The binder covers a broad surface of a bacterial fumarylacetoacetase-like C-terminal domain-containing protein, made up of several strands and the loops and helices around them. This 80-residue minibinder lays its first helix on one side of that surface and pairs two strands with the target's backbone. All complexes here are computer models, and all outcomes are predictions, not measurements.

Target: MDHIRETGARAPERPVLFAKFPNALNDPYGDVVLDPALTEQGDYEAELAVIIGAHTRRVTVSQALASVYGYAVANDVSARDWQTRDMQLARSKSFDTFCPLGPWITTADEVPDPQELAIRSWVNGEARQDSSTKEMLYGVAELIEFFARGMTLEPGDVILTGTPHGVGFAMDPPRFLAPGDVVRCEVEGLGVIENRMVGPHS

Starting binder: MDFDDEFEEFEEYLDELEEKLEEEDDEYEEENDDDDDDDDDDDDRRRRLLEGMSPSRRRWPLLAPLMKELVRRVISVHND

In silico complex, binder last:
């Protein structure tokens, strides 16, 4: 609910799925390219990532977490100007380098409750997001149940479960990422990813 | 629903990918000293743990070579 309230968007009746195409995947410490010819509104989104370890279709909520192999930290980097113009989010989230993920998969047995983890982010050491997975509108199990109704989730599928309040787009005035900025994202117990924003010629 | 067999297959796949990464690192590191990390020891310990009584899991570094082979699809969610 945090992110929905700060953006003024309506709360969805159901979780809303967007593709983030695999070309966007980036190292936990890799550079994120902000090309000004494409976007001037790059933005961070710290998220709990869920790694599916089994073919999963038509599971109940109570069965859903059993399909999770493990968890990681992600930054669901977004081009807000494209997000506004396209009326769908797959492209605005899928520019090359726009999905830092890591630093490792922590196996599910080490994470007894994925809904009790702190989520934090910083830009240049300045705190931006400081919340918890308990604020997710739909928990990990509920997301898996919903998405597995009509599609088979497969080993190696990654679900980025949503971001808390504090994204740059929601600030007053909005503050977007610029080359030279360093974004750090943390989920409790899962480690830290940290990525420098760079221009296409840096 | 019983996912144990699939998790075993998935972990075998992850082991294979990480072994490939270690072989590439070893070839590169033949020119370097031995003040390197503990990843090789952690991988051996992880294998031994899988053979033990506990179905304990381990951590898998998400560096680009592993990530490119592992990740099938990324699903982003609007969820707050």
């Amino acid at each position: 609910m945090d992110h929905i309230r700060e953006t003024g968007a309506r709360a969805p009746e159901r979780p809303v799925l967007f593709a983030k195409f695999p070309n966007a995947l980036n190292d936990p410490y890799g550079d994120v390219v902000l090309d000004p010819a494409l976007t001037e509104q790059g933005d961070y989104e710290a998220e709990l990532a869920v790694i599916i370890g089994a073919h999963t279709r038509r599971v109940t909520v109570s069965q859903a977490l059993a399909s999770v192999y493990g968890y990681a930290v992600a930054n669901d980097v977004s081009a807000r100007d494209w997000q506004t113009r396209d009326m769908q989010l797959a492209r605005s989230k899928s520019f090359d380098t726009f999905c830092p993920l890591g630093p490792w998969i922590t196996t599910a047995d080490e994470v007894p409750d994925p809904q009790e983890l702190a989520i934090r982010s910083w830009v240049n050491g300045e705190a931006r997001q400081d919340s918890s997975t308990k604020e997710m509108l739909y928990g990990v199990a509920e997301l898996i149940e919903f998405f597995a109704r009509g599609m088979t989730l497969e080993p190696g599928d990654v679900i980025l479960t949503g971001t808390p309040h504090g994204v740059g787009f929601a600030m007053d005035p909005p503050r977007f990422l610029a080359p030279g900025d360093v974004v750090r994202c943390e989920v409790e117990g899962l480690g830290v990813i940290e990525n420098r924003m760079v221009g296409p010629h840096s | 629903m019983d996912f144990d067999d699939e998790f075993e297959e998935f972990e075998e796949y992850l082991d294979e990918l990480e072994e490939k990464l270690e072989e590439e690192d070893d070839e590169y590191e033949e020119e370097n000293d031995d003040d390197d990390d503990d990843d090789d020891d952690d991988d051996d310990r992880r294998r031994r743990l899988l053979e033990g009584m506990s179905p304990s899991r381990r951590r898998w570094p998400l560096l680009a070579p592993l990530m490119k082979e592992l990740v099938r699809r990324v699903i982003s969610v609007h969820n707050d």

Every change is made in the binder. Each variant is built on and compared with the template, the best design so far.

## Variant 1

What does F3V/E6D/S56E/R73E do? In the first helix, F3 packs on target A54, A66 and S67, and E6 hydrogen-bonds to target H55. S56 has no steady partner, while strand residue R73 forms a salt bridge with target D157.

Result: The set is predicted to be harmless, and the template stays. V3 keeps only target A54, and D6 preserves the hydrogen bonds. E73 puts like charges together, but binder R72 takes over the salt bridge, which may compensate.

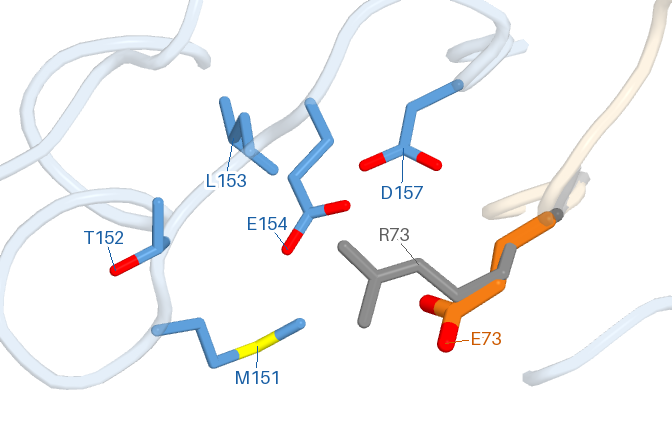
R73E near target T152, E154 and D157, with the old side chain gray, the new one orange and target residues blue. Each close-up shows one of several predicted models, with close polar atoms joined by dashes; the description keeps to bonds found in a majority of the models.

## Variant 2

How does F7Y/M67F fare? F7 lies against target G53, A54 and S67 through Y69. M67, in the third helix, rests on target L25, N26 and L101.

Result: Predicted affinity decreases. Y7 hydrogen-bonds to the backbone of target A66 and V68 but leaves Y69, and F67 loses target N26. The new polar contacts may not repay the lost packing.

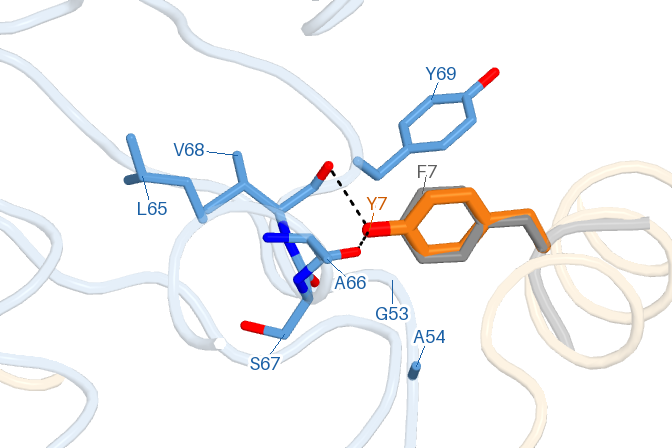
F7Y beside target G53, A54 and A66 through Y69.

## Variant 3

What follows from F3E/L62E/V71A/V77E? F3 covers target A54, A66 and S67, and loop residue L62 packs on target L101, G102, W104 and I105. V71 touches target L25 and V158, and V77 touches target F147 and T161.

Result: The combination is computed to be unfavorable, and the binder shifts. E62 has no steady contact, E3 keeps only target A66, A71 makes glancing contacts, and E77 trades target F147 for L143. Placing three carboxylates on largely nonpolar surfaces is a likely cost.

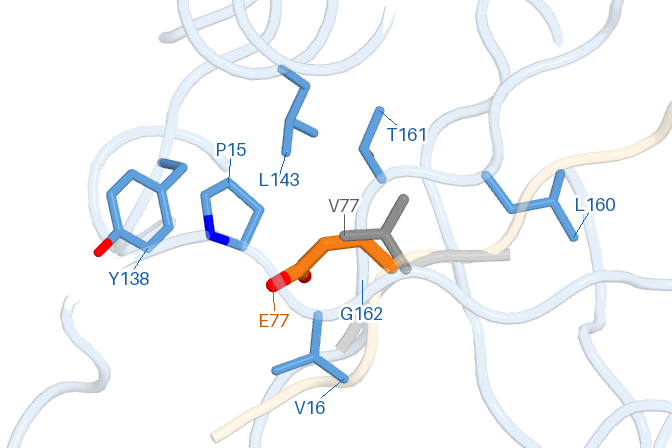
V77E near target L143, L160 and T161.

## Variant 4

What is the effect of R58M/L62A/R72Y/R73K? The backbone of R58 hydrogen-bonds to target T107, and L62 sits against target L101, W104 and I105. R72 and R73 form salt bridges with target E154 and D157, respectively.

Result: The predicted effect is strongly negative. The binder finds no reliable placement, so its new contacts cannot be read. Shrinking L62 while disturbing both salt bridges may remove too much support.

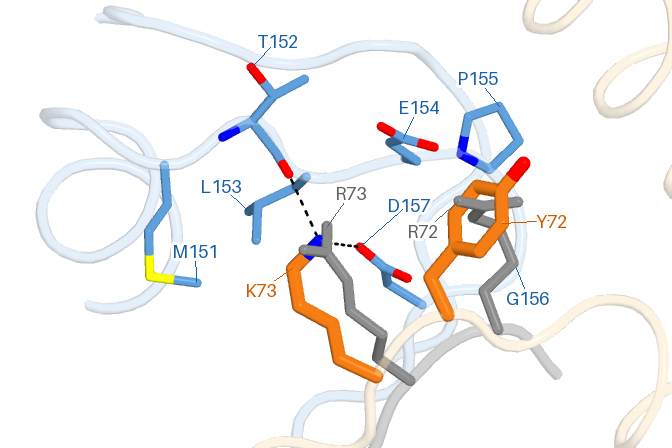
R73K and R72Y near target E154, G156 and D157.

## Variant 5

Does R57K/W60Y matter? Loop residue R57 grazes target E110. W60, in the first strand, packs on target Y69 and I105 and hydrogen-bonds to Y69.

Result: Predicted affinity is about the same, and the template stays. K57 settles against target E110. Y60 keeps the packing and its backbone pairing with target I105 but loses the hydrogen bond to Y69, suggesting that this bond is dispensable.

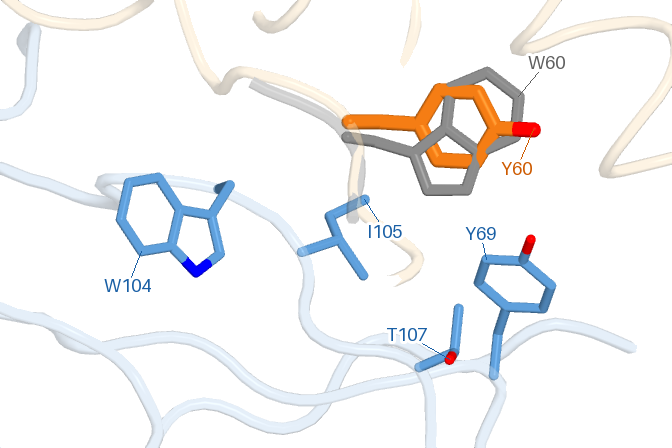
W60Y beside target Y69, W104 and I105.

## Variant 6

What happens with F7L/W60I? Both original aromatic rings touch target Y69, with F7 also reaching target G53, A54, S67 and V68, and W60 reaching target I105.

Result: The pair is predicted to be helpful and becomes the template. L7 packs on target G53 and Y69, I60 keeps target Y69 and I105, and binder F3 gains target T56. Smaller aliphatic side chains may fit together better around Y69, though neither change is tested alone.

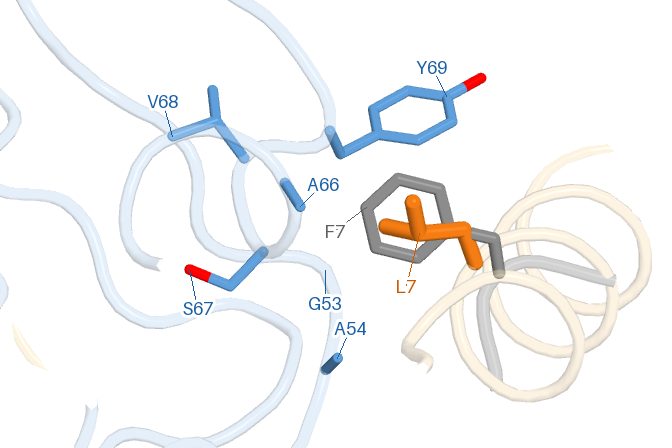
F7L near target G53, A54, S67 and Y69.

## Variant 7

How does the template respond to F3Y/E6L? F3 now packs on target A54, T56, A66 and S67. E6 hydrogen-bonds to both the side chain and backbone of target H55.

Result: This variant is expected to be a much weaker binder. The first helix relocates, leaving Y3 on target Y29, L6 brushing target W104, and L7 without its former partners. Leucine's side chain cannot hydrogen-bond to H55, and the added hydroxyl may suit F3's site poorly.

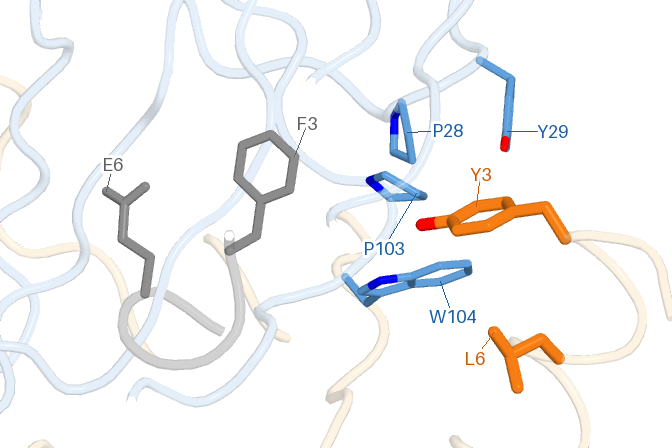
F3Y and E6L near target Y29 and W104, with the old binder overlaid on the new pose.

## Variant 8

What does F3N/V74E do? F3 occupies the patch around target A54 and A66. V74, in the second strand, packs on target K20, L25 and L160.

Result: Predicted affinity decreases sharply. N3 gains hydrogen bonds to target A66 and S67 but loses T56, while E74 exchanges target L160 for C99. No salt bridge forms with target K20, so an unpaired charge in a greasy site is a plausible cause, alongside the loss of F3's ring.

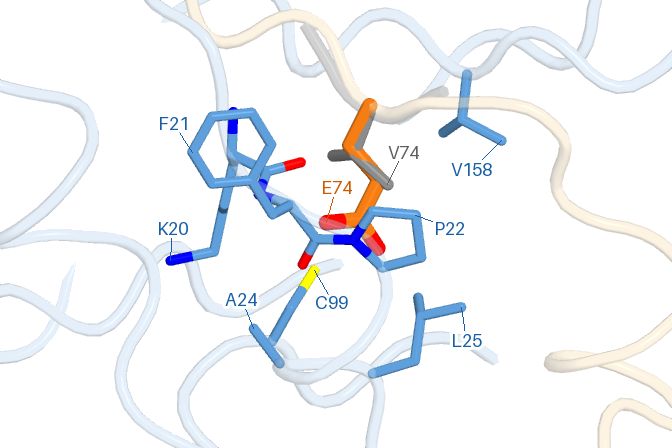
V74E among target K20, L25, C99 and V158.

## Variant 9

How does F10H/S54N/S56N/R57K compare? F10, in the first helix, packs on target I51, G53, Y69, P155 and G156. S54 has no steady partner, and S56 and R57 only skim target E110.

Result: The set is computed to be highly unfavorable. The first helix moves, with H10 just reaching target P103 and W104. N54 packs on target T107, K57 grazes it, and N56 has no steady contact. Since the other three positions contributed little contact, the more polar ring at position 10 is the likeliest cause.

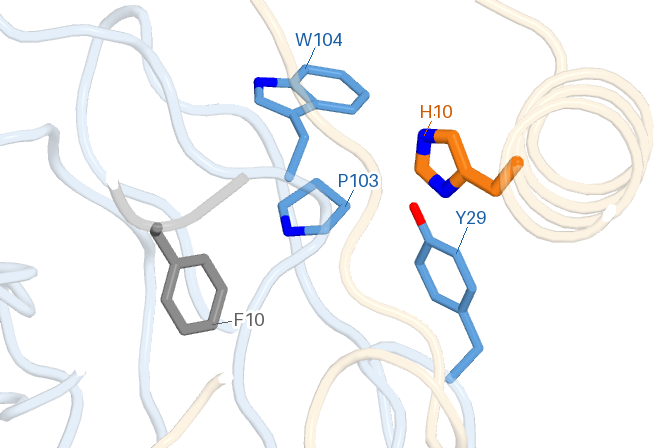
F10H near target P103 and W104, with the old binder overlaid on the new pose.

## Variant 10

What comes of P55R/L62V/V74F/S76A? P55 makes no steady contact, L62 packs on target L101, G102, W104 and I105, and V74 on target K20, L25 and L160. Strand residue S76 hydrogen-bonds to target D76.

Result: These changes are predicted to be very harmful. V62 loses target L101 and I105, and A76 cannot bond to target D76. F74 touches more residues but loses its backbone pairing with target K20, suggesting that the ring crowds the strand.

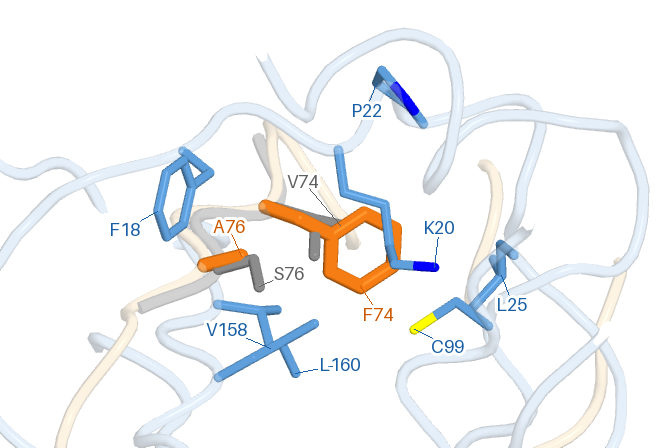
V74F and S76A near target F18, K20, L25 and L160.

## Variant 11

What is the effect of I60F/L62I? I60 packs on target Y69 and I105 and pairs with the backbone of I105. L62 lies against target L101, G102, W104 and I105.

Result: A large decrease in affinity is predicted. F60 only brushes target W104, I62 loses target L101 and G102, and binder M1 and F3 lose contacts too. Position 60 has accepted aromatic rings before, so size alone is a poor explanation. Isoleucine's branching next to the backbone may suit position 62 badly.

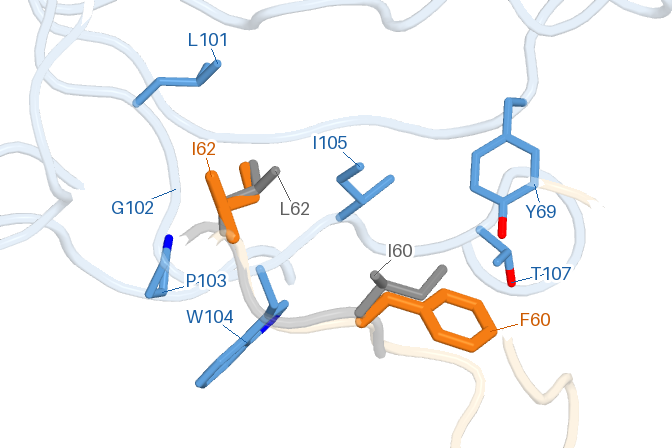
L62I and I60F near target Y69, L101, W104 and I105.

## Variant 12

How does L7Y/F10S fare? Both original residues pack on target G53 and Y69, and F10 also reaches target I51, P155 and G156.

Result: The predicted effect is negative and large. The first helix is displaced, with Y7 on target P28 and Y29 and S10 without a steady partner. Serine probably cannot replace the ring's nonpolar bulk, though tyrosine at position 7 also appeared in unfavorable variant 2.

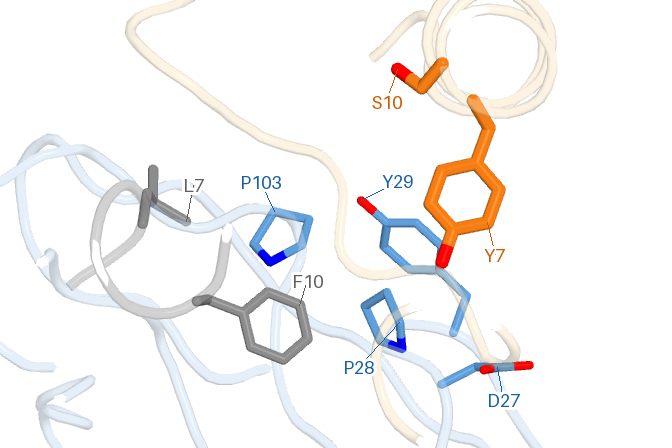
L7Y and F10S near target P28 and Y29, with the old binder overlaid on the new pose.

## Variant 13

What happens with R58D/L62K/V71P/H78Y? R58 contacts target T107 and E110, L62 the patch around target L101 and I105, and V71 target L25 and V158. H78 packs on target F18 and pairs with the backbone of target V16.

Result: A far weaker binder is expected. The model gives no dependable arrangement, so contacts cannot explain the loss. Lysine on a nonpolar patch, aspartate near target E110 and a rigid proline could each contribute.

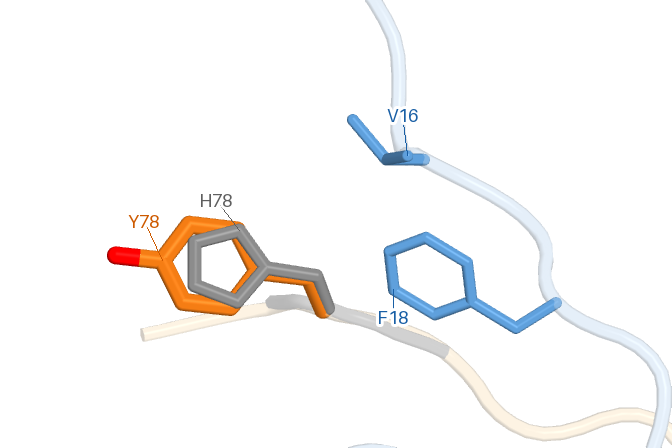
H78Y beside target V16 and F18.

## Variant 14

What does E6D/P55G/M67Q/V74I do? E6 hydrogen-bonds to target H55, and P55 has no steady partner. M67 packs on target L25, N26 and L101, and V74 on target K20, L25 and L160.

Result: Predicted affinity increases, and this becomes the template. D6 retains the bonds to target H55, Q67 hydrogen-bonds to the backbone of target N26 and L101, and binder R72 gains a salt bridge with target D157. I74 keeps valine's contacts and may fill the site better. The credit cannot be assigned to one change.

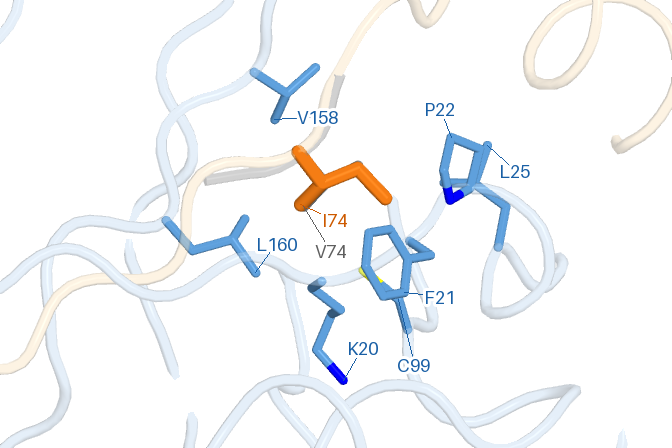
V74I among target K20, L25, V158 and L160.

## Variant 15

How does L62F/A64L compare? L62 packs on target L101, G102, W104 and I105. A64, in the third helix, offers only a backbone hydrogen bond to target D27.

Result: The pair is computed to be favorable and is carried forward. F62 keeps leucine's contacts and reaches target I51, L64 adds packing on target L25, N26 and D27, and binder Q67 now packs on target L25 and L101. Both larger side chains probably fill space that was left open.

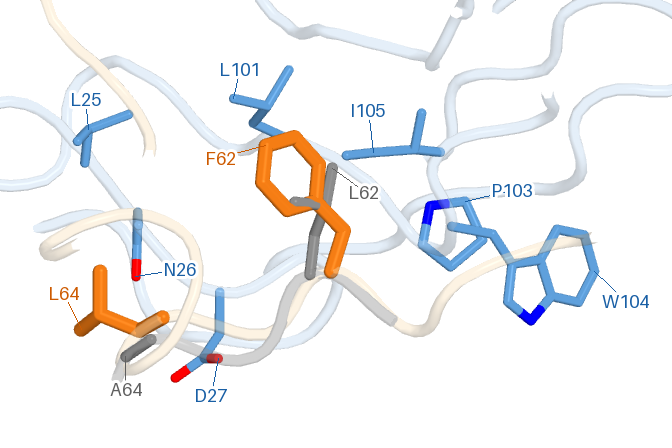
L62F and A64L near target L25, D27, L101 and I105.

## What this target wants

Variant 15 is the best design overall. It carries E6D/F7L/P55G/W60I/L62F/A64L/M67Q/V74I and is predicted to bind far more strongly than the start, with a confidently modelled interface.

Final binder: MDFDDDLEEFEEYLDELEEKLEEEDDEYEEENDDDDDDDDDDDDRRRRLLEGMSGSRRRIPFLLPLQKELVRRIISVHND

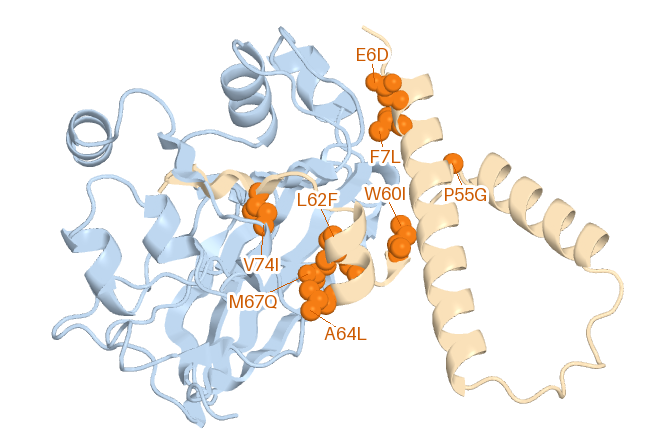
The final complex, with the target pale blue, the binder pale orange and side chains that differ from the start as orange spheres.

The predictions favor a nonpolar cluster around target I51, Y69 and I105, supplied by binder L7, F10, I60 and F62. They also favor an acidic residue at binder position 6 to hydrogen-bond with target H55, leucine at 64 against target L25, and glutamine at 67 to meet the target's backbone. The second strand, binder R73 through H78, should keep its backbone pairing, with valine or isoleucine at 74. Binder R72 and R73 complement target E154 and D157, although one variant tolerates reversing R73's charge.

Every variant changes several residues, so the warnings are inferences. On the binder, the predictions argue against polar replacements for F10, tyrosine or polar residues at 3, tyrosine at 7, charged, small or beta-branched residues at 62, and glutamate or phenylalanine at 74.